A minibinder against a nucleotidyltransferase family protein from Spirulina

The target was a nucleotidyltransferase family protein from Spirulina, or possibly one domain of it. Its site combined a loop, neighboring helices and a stretch of strand.

Target sequence: MINRTPHCLEIRPGLAIERDRLATLCQQWQIIKLELFGSVLRDDFHPTSDIDILATFHPTARITFFDLDQIESQLSPLLHNRPIDLTTRRAIEQSHNPIHRAAILNHTRLIYSL

Starting binder, 65 residues: MSAAYDRLMRELREIFARYPGDDYARQELLRIYKKVKASGGSPESLAEFRALDERYMREYDEKYR

On the target, the loop bearing R62, I63 and T64 led into a helix with aromatic F65 and F66, aliphatic L68, and acidic D69 and E72. Strand residues L86, T87 and T88 and helical R90, A91 and Q94 extended the site. The binder met this surface mainly with its second and third helices. All structures and binding effects described here were predicted by computation, and none was measured.

The first design, A4E, ranked about level with the starting binder, which remained the working design. Neither alanine nor glutamate at this position in the binder's first helix made a lasting contact with the target.

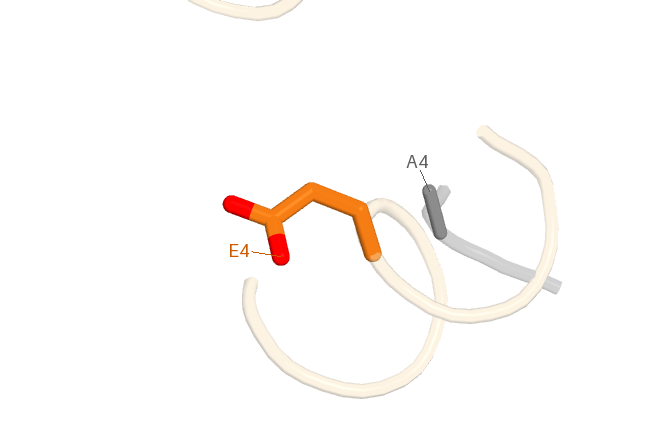
Binder mutation A4E, with no target residue near enough to draw; close-ups show the old side chain in gray, the new one in orange and target residues in blue. In every panel, a dashed line is a polar contact in that particular model; the text goes by what most predictions agree on, which may be fewer bonds.

R50P and Y64F, made together in the third helix, were disfavored by the calculation. Binder R50 had rested against target F66, and binder Y64 had hydrogen-bonded to target Q94, but the mutant could not be placed reliably. Proline lacks the amide hydrogen that a helix needs, making it the likelier cause, although this pair alone could not show that.

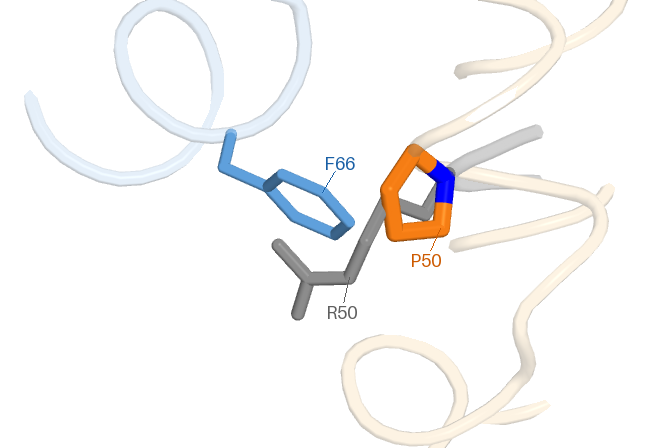
Binder mutation R50P beside target F66.

Pairing Y19W with D23G left the ranking about the same, and neither was kept. Tryptophan in the binder's loop lay against target H96, as tyrosine had. In the second helix, D23 had contacted target R90 and A91, forming a salt bridge with the arginine and a backbone hydrogen bond to Q94, whereas glycine only grazed A91 and Q94. New contacts, including a hydrogen bond from binder D22 to the backbone of target H96, may have offset the loss.

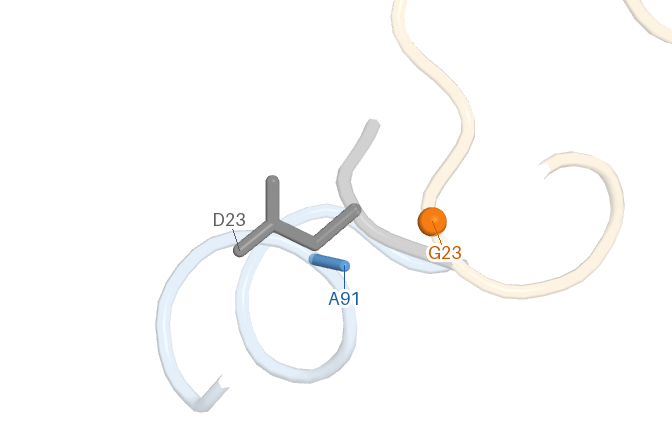
Binder mutation D23G near target A91, with the old binder laid onto the new pose.

The L29F design ranked lower. Leucine in the second helix had sat against target F65, and with phenylalanine the binder's placement became uncertain. A larger, rigid ring probably did not fit beside the target's own.

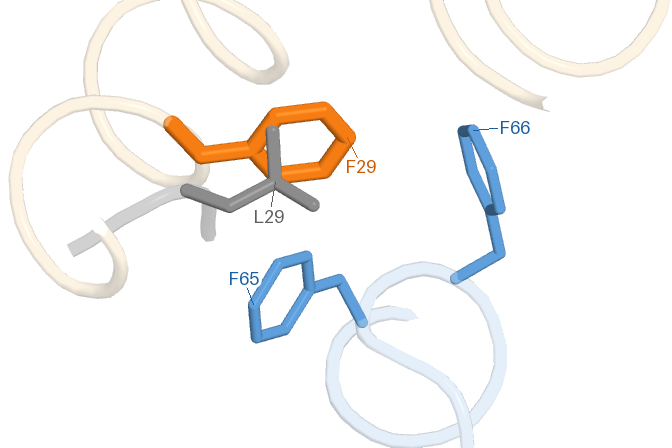
Binder mutation L29F with target F65 and F66.

Y60F, in the third helix, made little difference and was not adopted. The ring stayed against target R90 while the hydrogen bond to that arginine disappeared, suggesting that the hydroxyl contributed little.

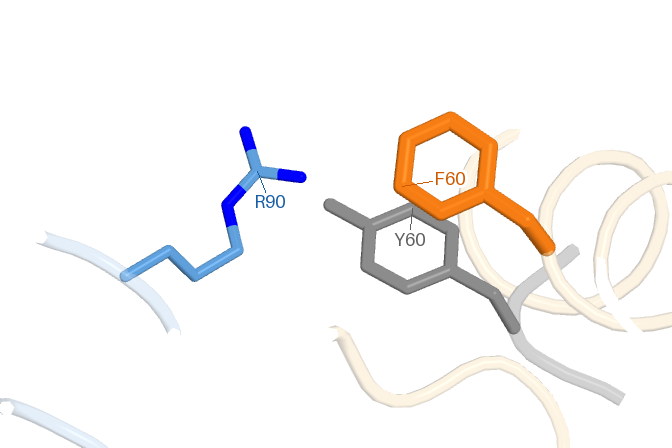
Binder mutation Y60F beside target R90.

Y64F alone was neither favored nor disfavored, so the working design stood. A hydrogen bond to target Q94 gave way to simple packing against it. This tolerance pointed to proline as the liability in the earlier pairing with R50P.

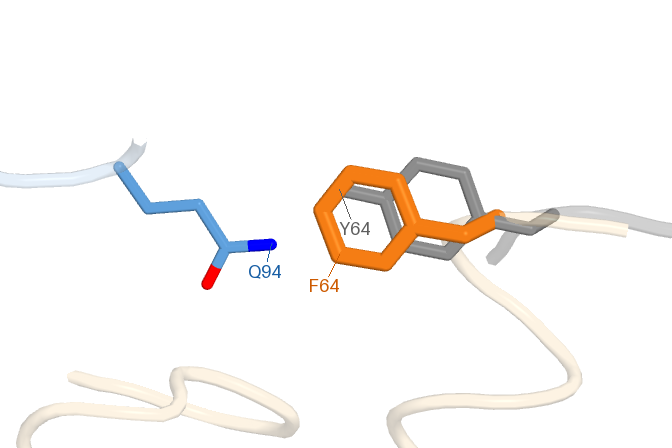
Binder mutation Y64F beside target Q94.

With D22S, the binder ranked far higher and became the working design. This aspartate, in the loop before the second helix, had only brushed target Q94 and H96, and serine made no persistent contact. Elsewhere, binder Y33 and D53 settled against target F66, and binder M57 against target T64. Binder Y60 left target R90, and D53 lost its hydrogen bond to the backbone of target F65. The local contacts did not explain so large a gain, though removing a charge or altering the loop may have let the helices seat differently.

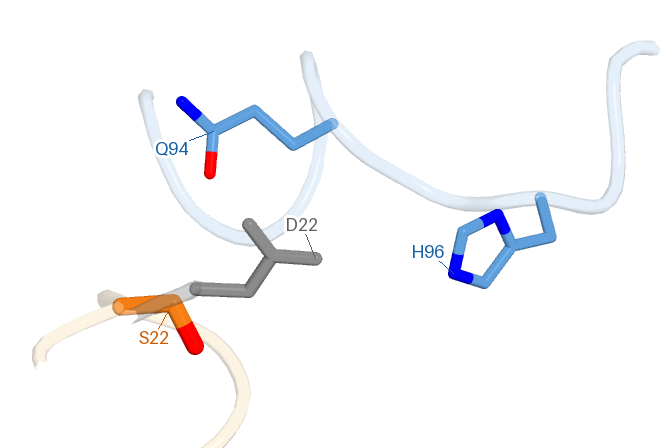
Binder mutation D22S near target Q94 and H96.

The calculation strongly disfavored M57W. Methionine in the third helix had lain along target R62 and T64. Tryptophan contacted R62 and I63 and hydrogen-bonded to the I63 backbone, but binder R26 lost its packing against target T64, F65 and L68. The bulky indole seemed to gain its contacts at the expense of a more valuable neighbor.

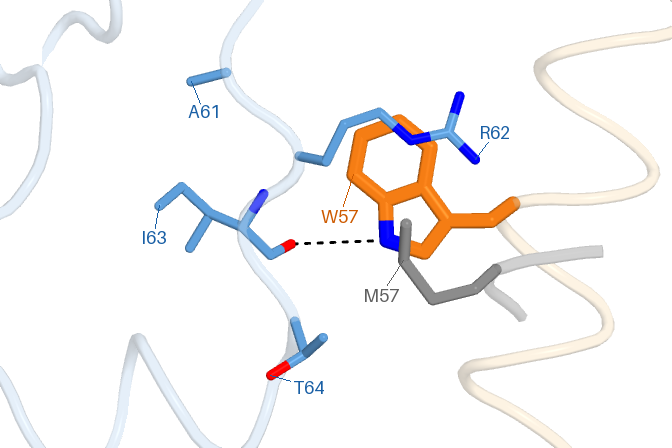
Binder mutation M57W with target A61, R62, I63 and T64.

R26K, in the second helix, ranked lower than the working design. Lysine preserved the charge, the hydrogen bond to the backbone of target I63 and the contacts with F65 and L68, but no longer lay against T64. Arginine's broad, flat guanidinium group apparently suited this loop better than a compact amine.

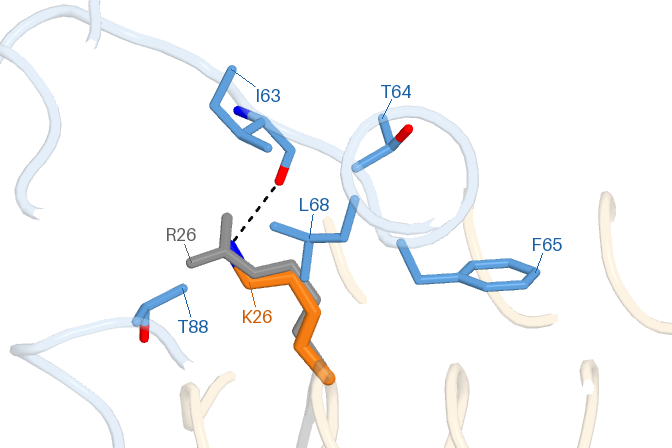
Binder mutation R26K among target I63, T64, F65, L68 and T88.

At the same position, R26M ranked far lower. Methionine retained the packing against target T64, F65 and L68 but could not donate a hydrogen bond to the I63 backbone. Taken with lysine, this suggested that the position needed both a charged donor and close packing, which arginine supplied together.

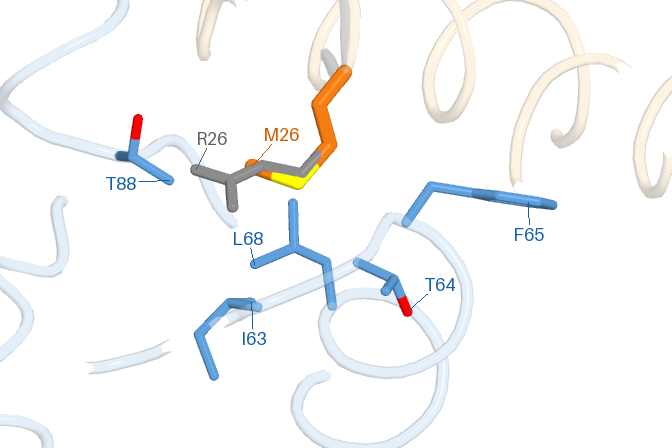
Binder mutation R26M among target I63, T64, F65, L68 and T88.

A design combining Y19F and R50E ranked about the same and was set aside. Phenylalanine made fuller contact with target H96 than tyrosine had, and glutamate leaned on target F66 as arginine had. The tolerated charge reversal suggested that binder position 50 contributed mainly through the hydrocarbon part of its side chain.

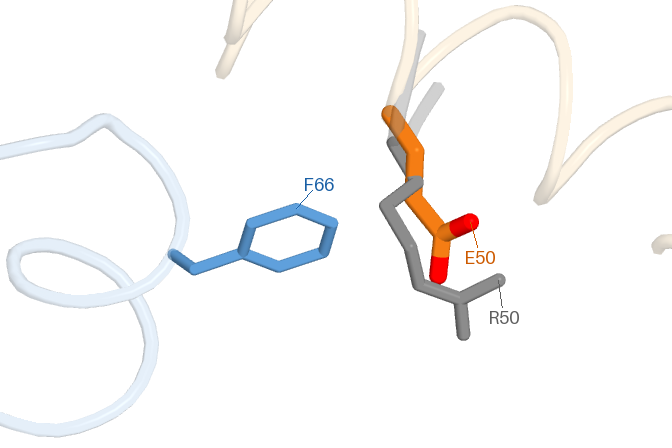
Binder mutation R50E beside target F66.

I32T and D53N together were favored by the calculation, and both entered the working design. Position 32, in the second helix, had no stable target contact before or after. In the third helix, asparagine lay against target T64, F65 and F66, just as aspartate had. A neutral amide may be easier to bury beside aromatic rings than a carboxylate, but neither mutation was tested alone, so the credit could not be assigned.

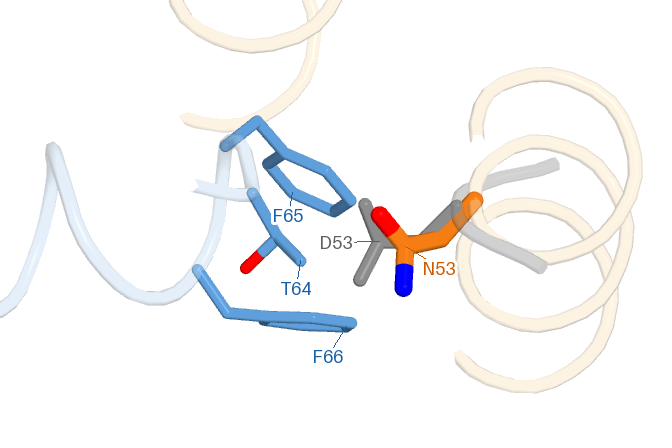
Binder mutation D53N with target T64, F65 and F66.

D23W was strongly disfavored. In the working design, this aspartate hydrogen-bonded to target T88, formed a salt bridge with R90 and sat close against A91. With tryptophan, no dependable binding arrangement emerged. Since glycine had been tolerated here, albeit alongside Y19W in an earlier binder, crowding seemed a better explanation than lost charge alone.

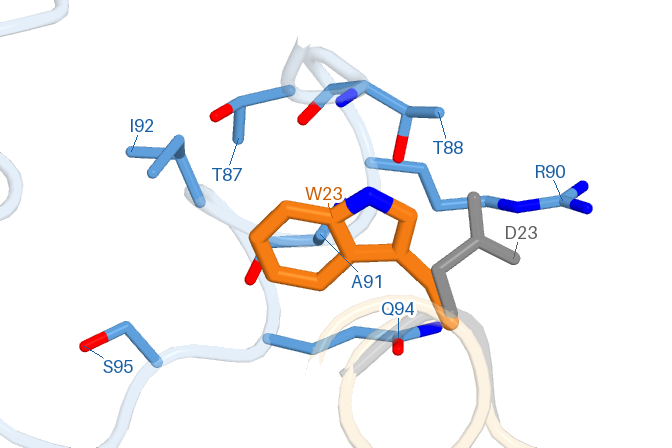
Binder mutation D23W laid onto the earlier design's pose, near target residues including T88, R90, A91 and Q94.

The combination of M57L and D61K, both in the third helix, ranked far lower. Leucine kept contact with target T64 but lost R62, while lysine gave up the salt bridge from binder D61 to that same arginine. Both mutations thus withdrew a partner from target R62, and lysine may also have repelled it, but their effects could not be separated.

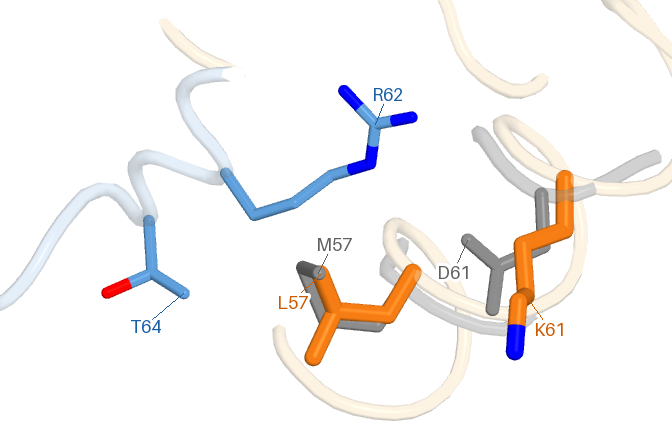
Binder mutations M57L and D61K with target R62 and T64.

L29A ranked higher and was carried into the working design. Alanine still touched target F65, and the third helix gained contacts: binder F49 with target F66, binder L52 with target F65, and a hydrogen bond from binder N53 to target T64. Hydrogen bonds to target Q94 and packing against H96 were lost. Given the lower rank of phenylalanine here, a small side chain probably let F65 settle more closely between the binder's helices.

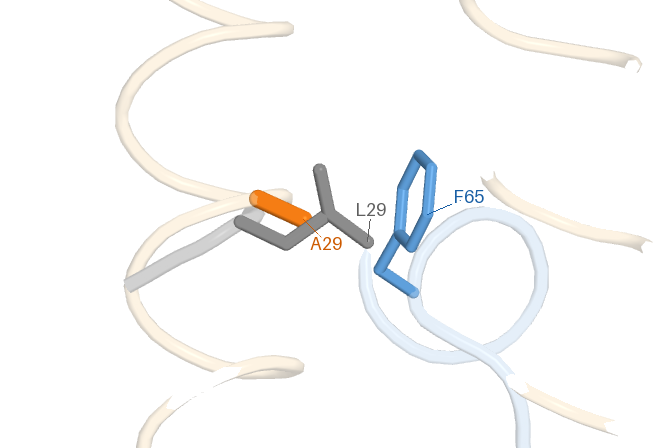
Binder mutation L29A beside target F65.

For D23L, the ranking fell steeply. Leucine could reproduce neither aspartate's hydrogen bond to target T88 nor its salt bridge with R90, and the complex could not be modelled with confidence. As with tryptophan, nonpolar bulk against this polar patch appeared more costly than having no side chain.

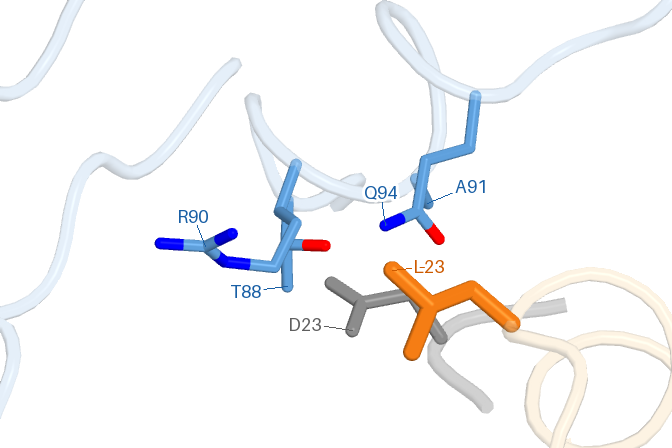
Binder mutation D23L with target T88, R90, A91 and Q94.

The calculation disfavored F16R, in the first helix. Phenylalanine had only skimmed target F65, and arginine found no lasting partner. However, binder N53 lost the hydrogen bonds it made in the working design to the backbone of target F65 and F66, and binder Y56 parted from target T64. F16 may have supported the interface indirectly by holding the binder's helices in place.

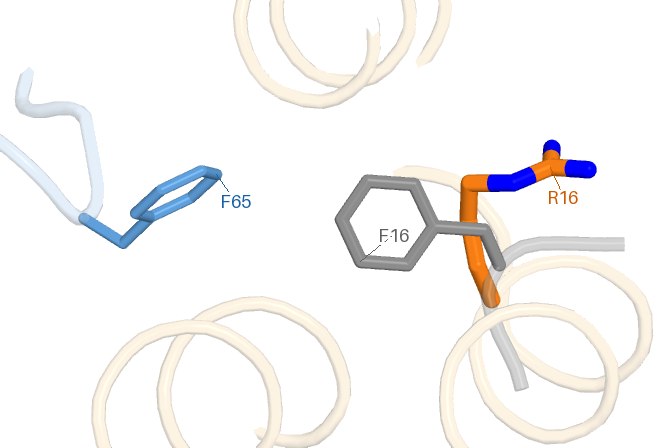
Binder mutation F16R near target F65.

The K37Y design ranked far lower. Lysine in the second helix had formed a salt bridge with target D69, and the tyrosine variant found no well-defined position on the target. A neutral aromatic ring was presumably a poor substitute for a flexible cation beside this acidic patch.

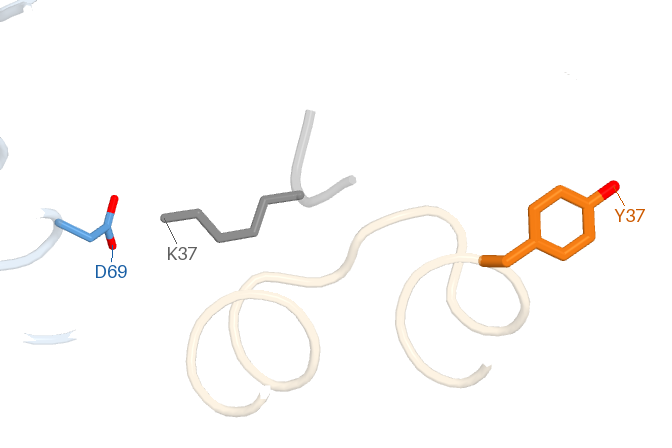
Binder mutation K37Y laid onto the earlier design's pose, beside target D69.

M57E was heavily disfavored. Glutamate stayed against target T64 but lost methionine's contact with R62, forming no salt bridge despite the complementary charge. Hydrogen bonds from binder D23 to target T88 and from binder N53 to the backbone of target F65 also disappeared. Alongside the tryptophan and leucine designs, this suggested a need for a flexible, unbranched, nonpolar chain.

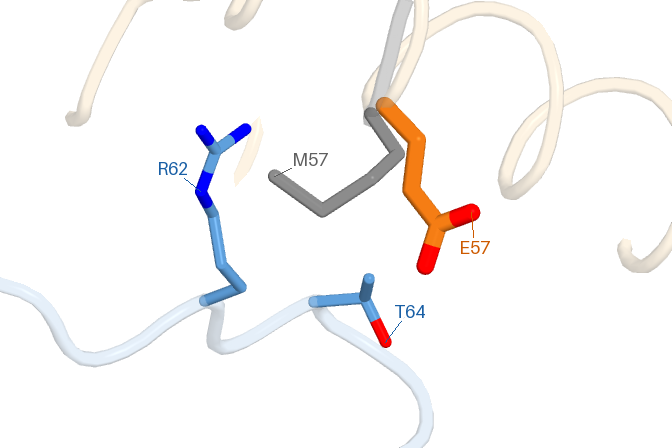
Binder mutation M57E with target R62 and T64.

The best design overall carried D22S, L29A, I32T and D53N. It ranked far higher than the starting binder, and its interface was predicted with confidence.

Final sequence: MSAAYDRLMRELREIFARYPGSDYARQEALRTYKKVKASGGSPESLAEFRALNERYMREYDEKYR

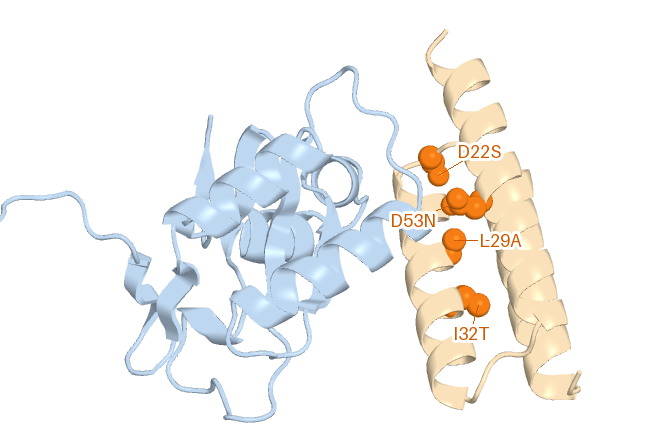
The whole final complex, with the target in pale blue, the binder in pale orange and the side chains that differ from the start as orange spheres.

Against this target, the predictions favored a binder that enclosed target F65 and F66 while leaving them room. Binder Y33, F49, R50, L52 and N53 lined that surface, with a small alanine at position 29. Asparagine at 53 was favored jointly with threonine at 32, and serine was strongly preferred to aspartate at loop position 22, despite making no steady contact.

Around this center, the favored binder offered arginine at 26 to the backbone of target I63, and methionine at 57 with aspartate at 61 to target R62. Its lysines at 34 and 37 paired with target E72 and D69, and its Q27 hydrogen-bonded to the backbone of target L86, although positions 27 and 34 were never varied. A compact aspartate at 23 suited target T88 and R90, while the hydroxyls of binder Y60 and Y64 appeared dispensable. The predictions argued against nonpolar bulk at 23, an aromatic ring at 29 or 37, arginine at 16, replacement of R26 or M57, and probably proline in the third helix.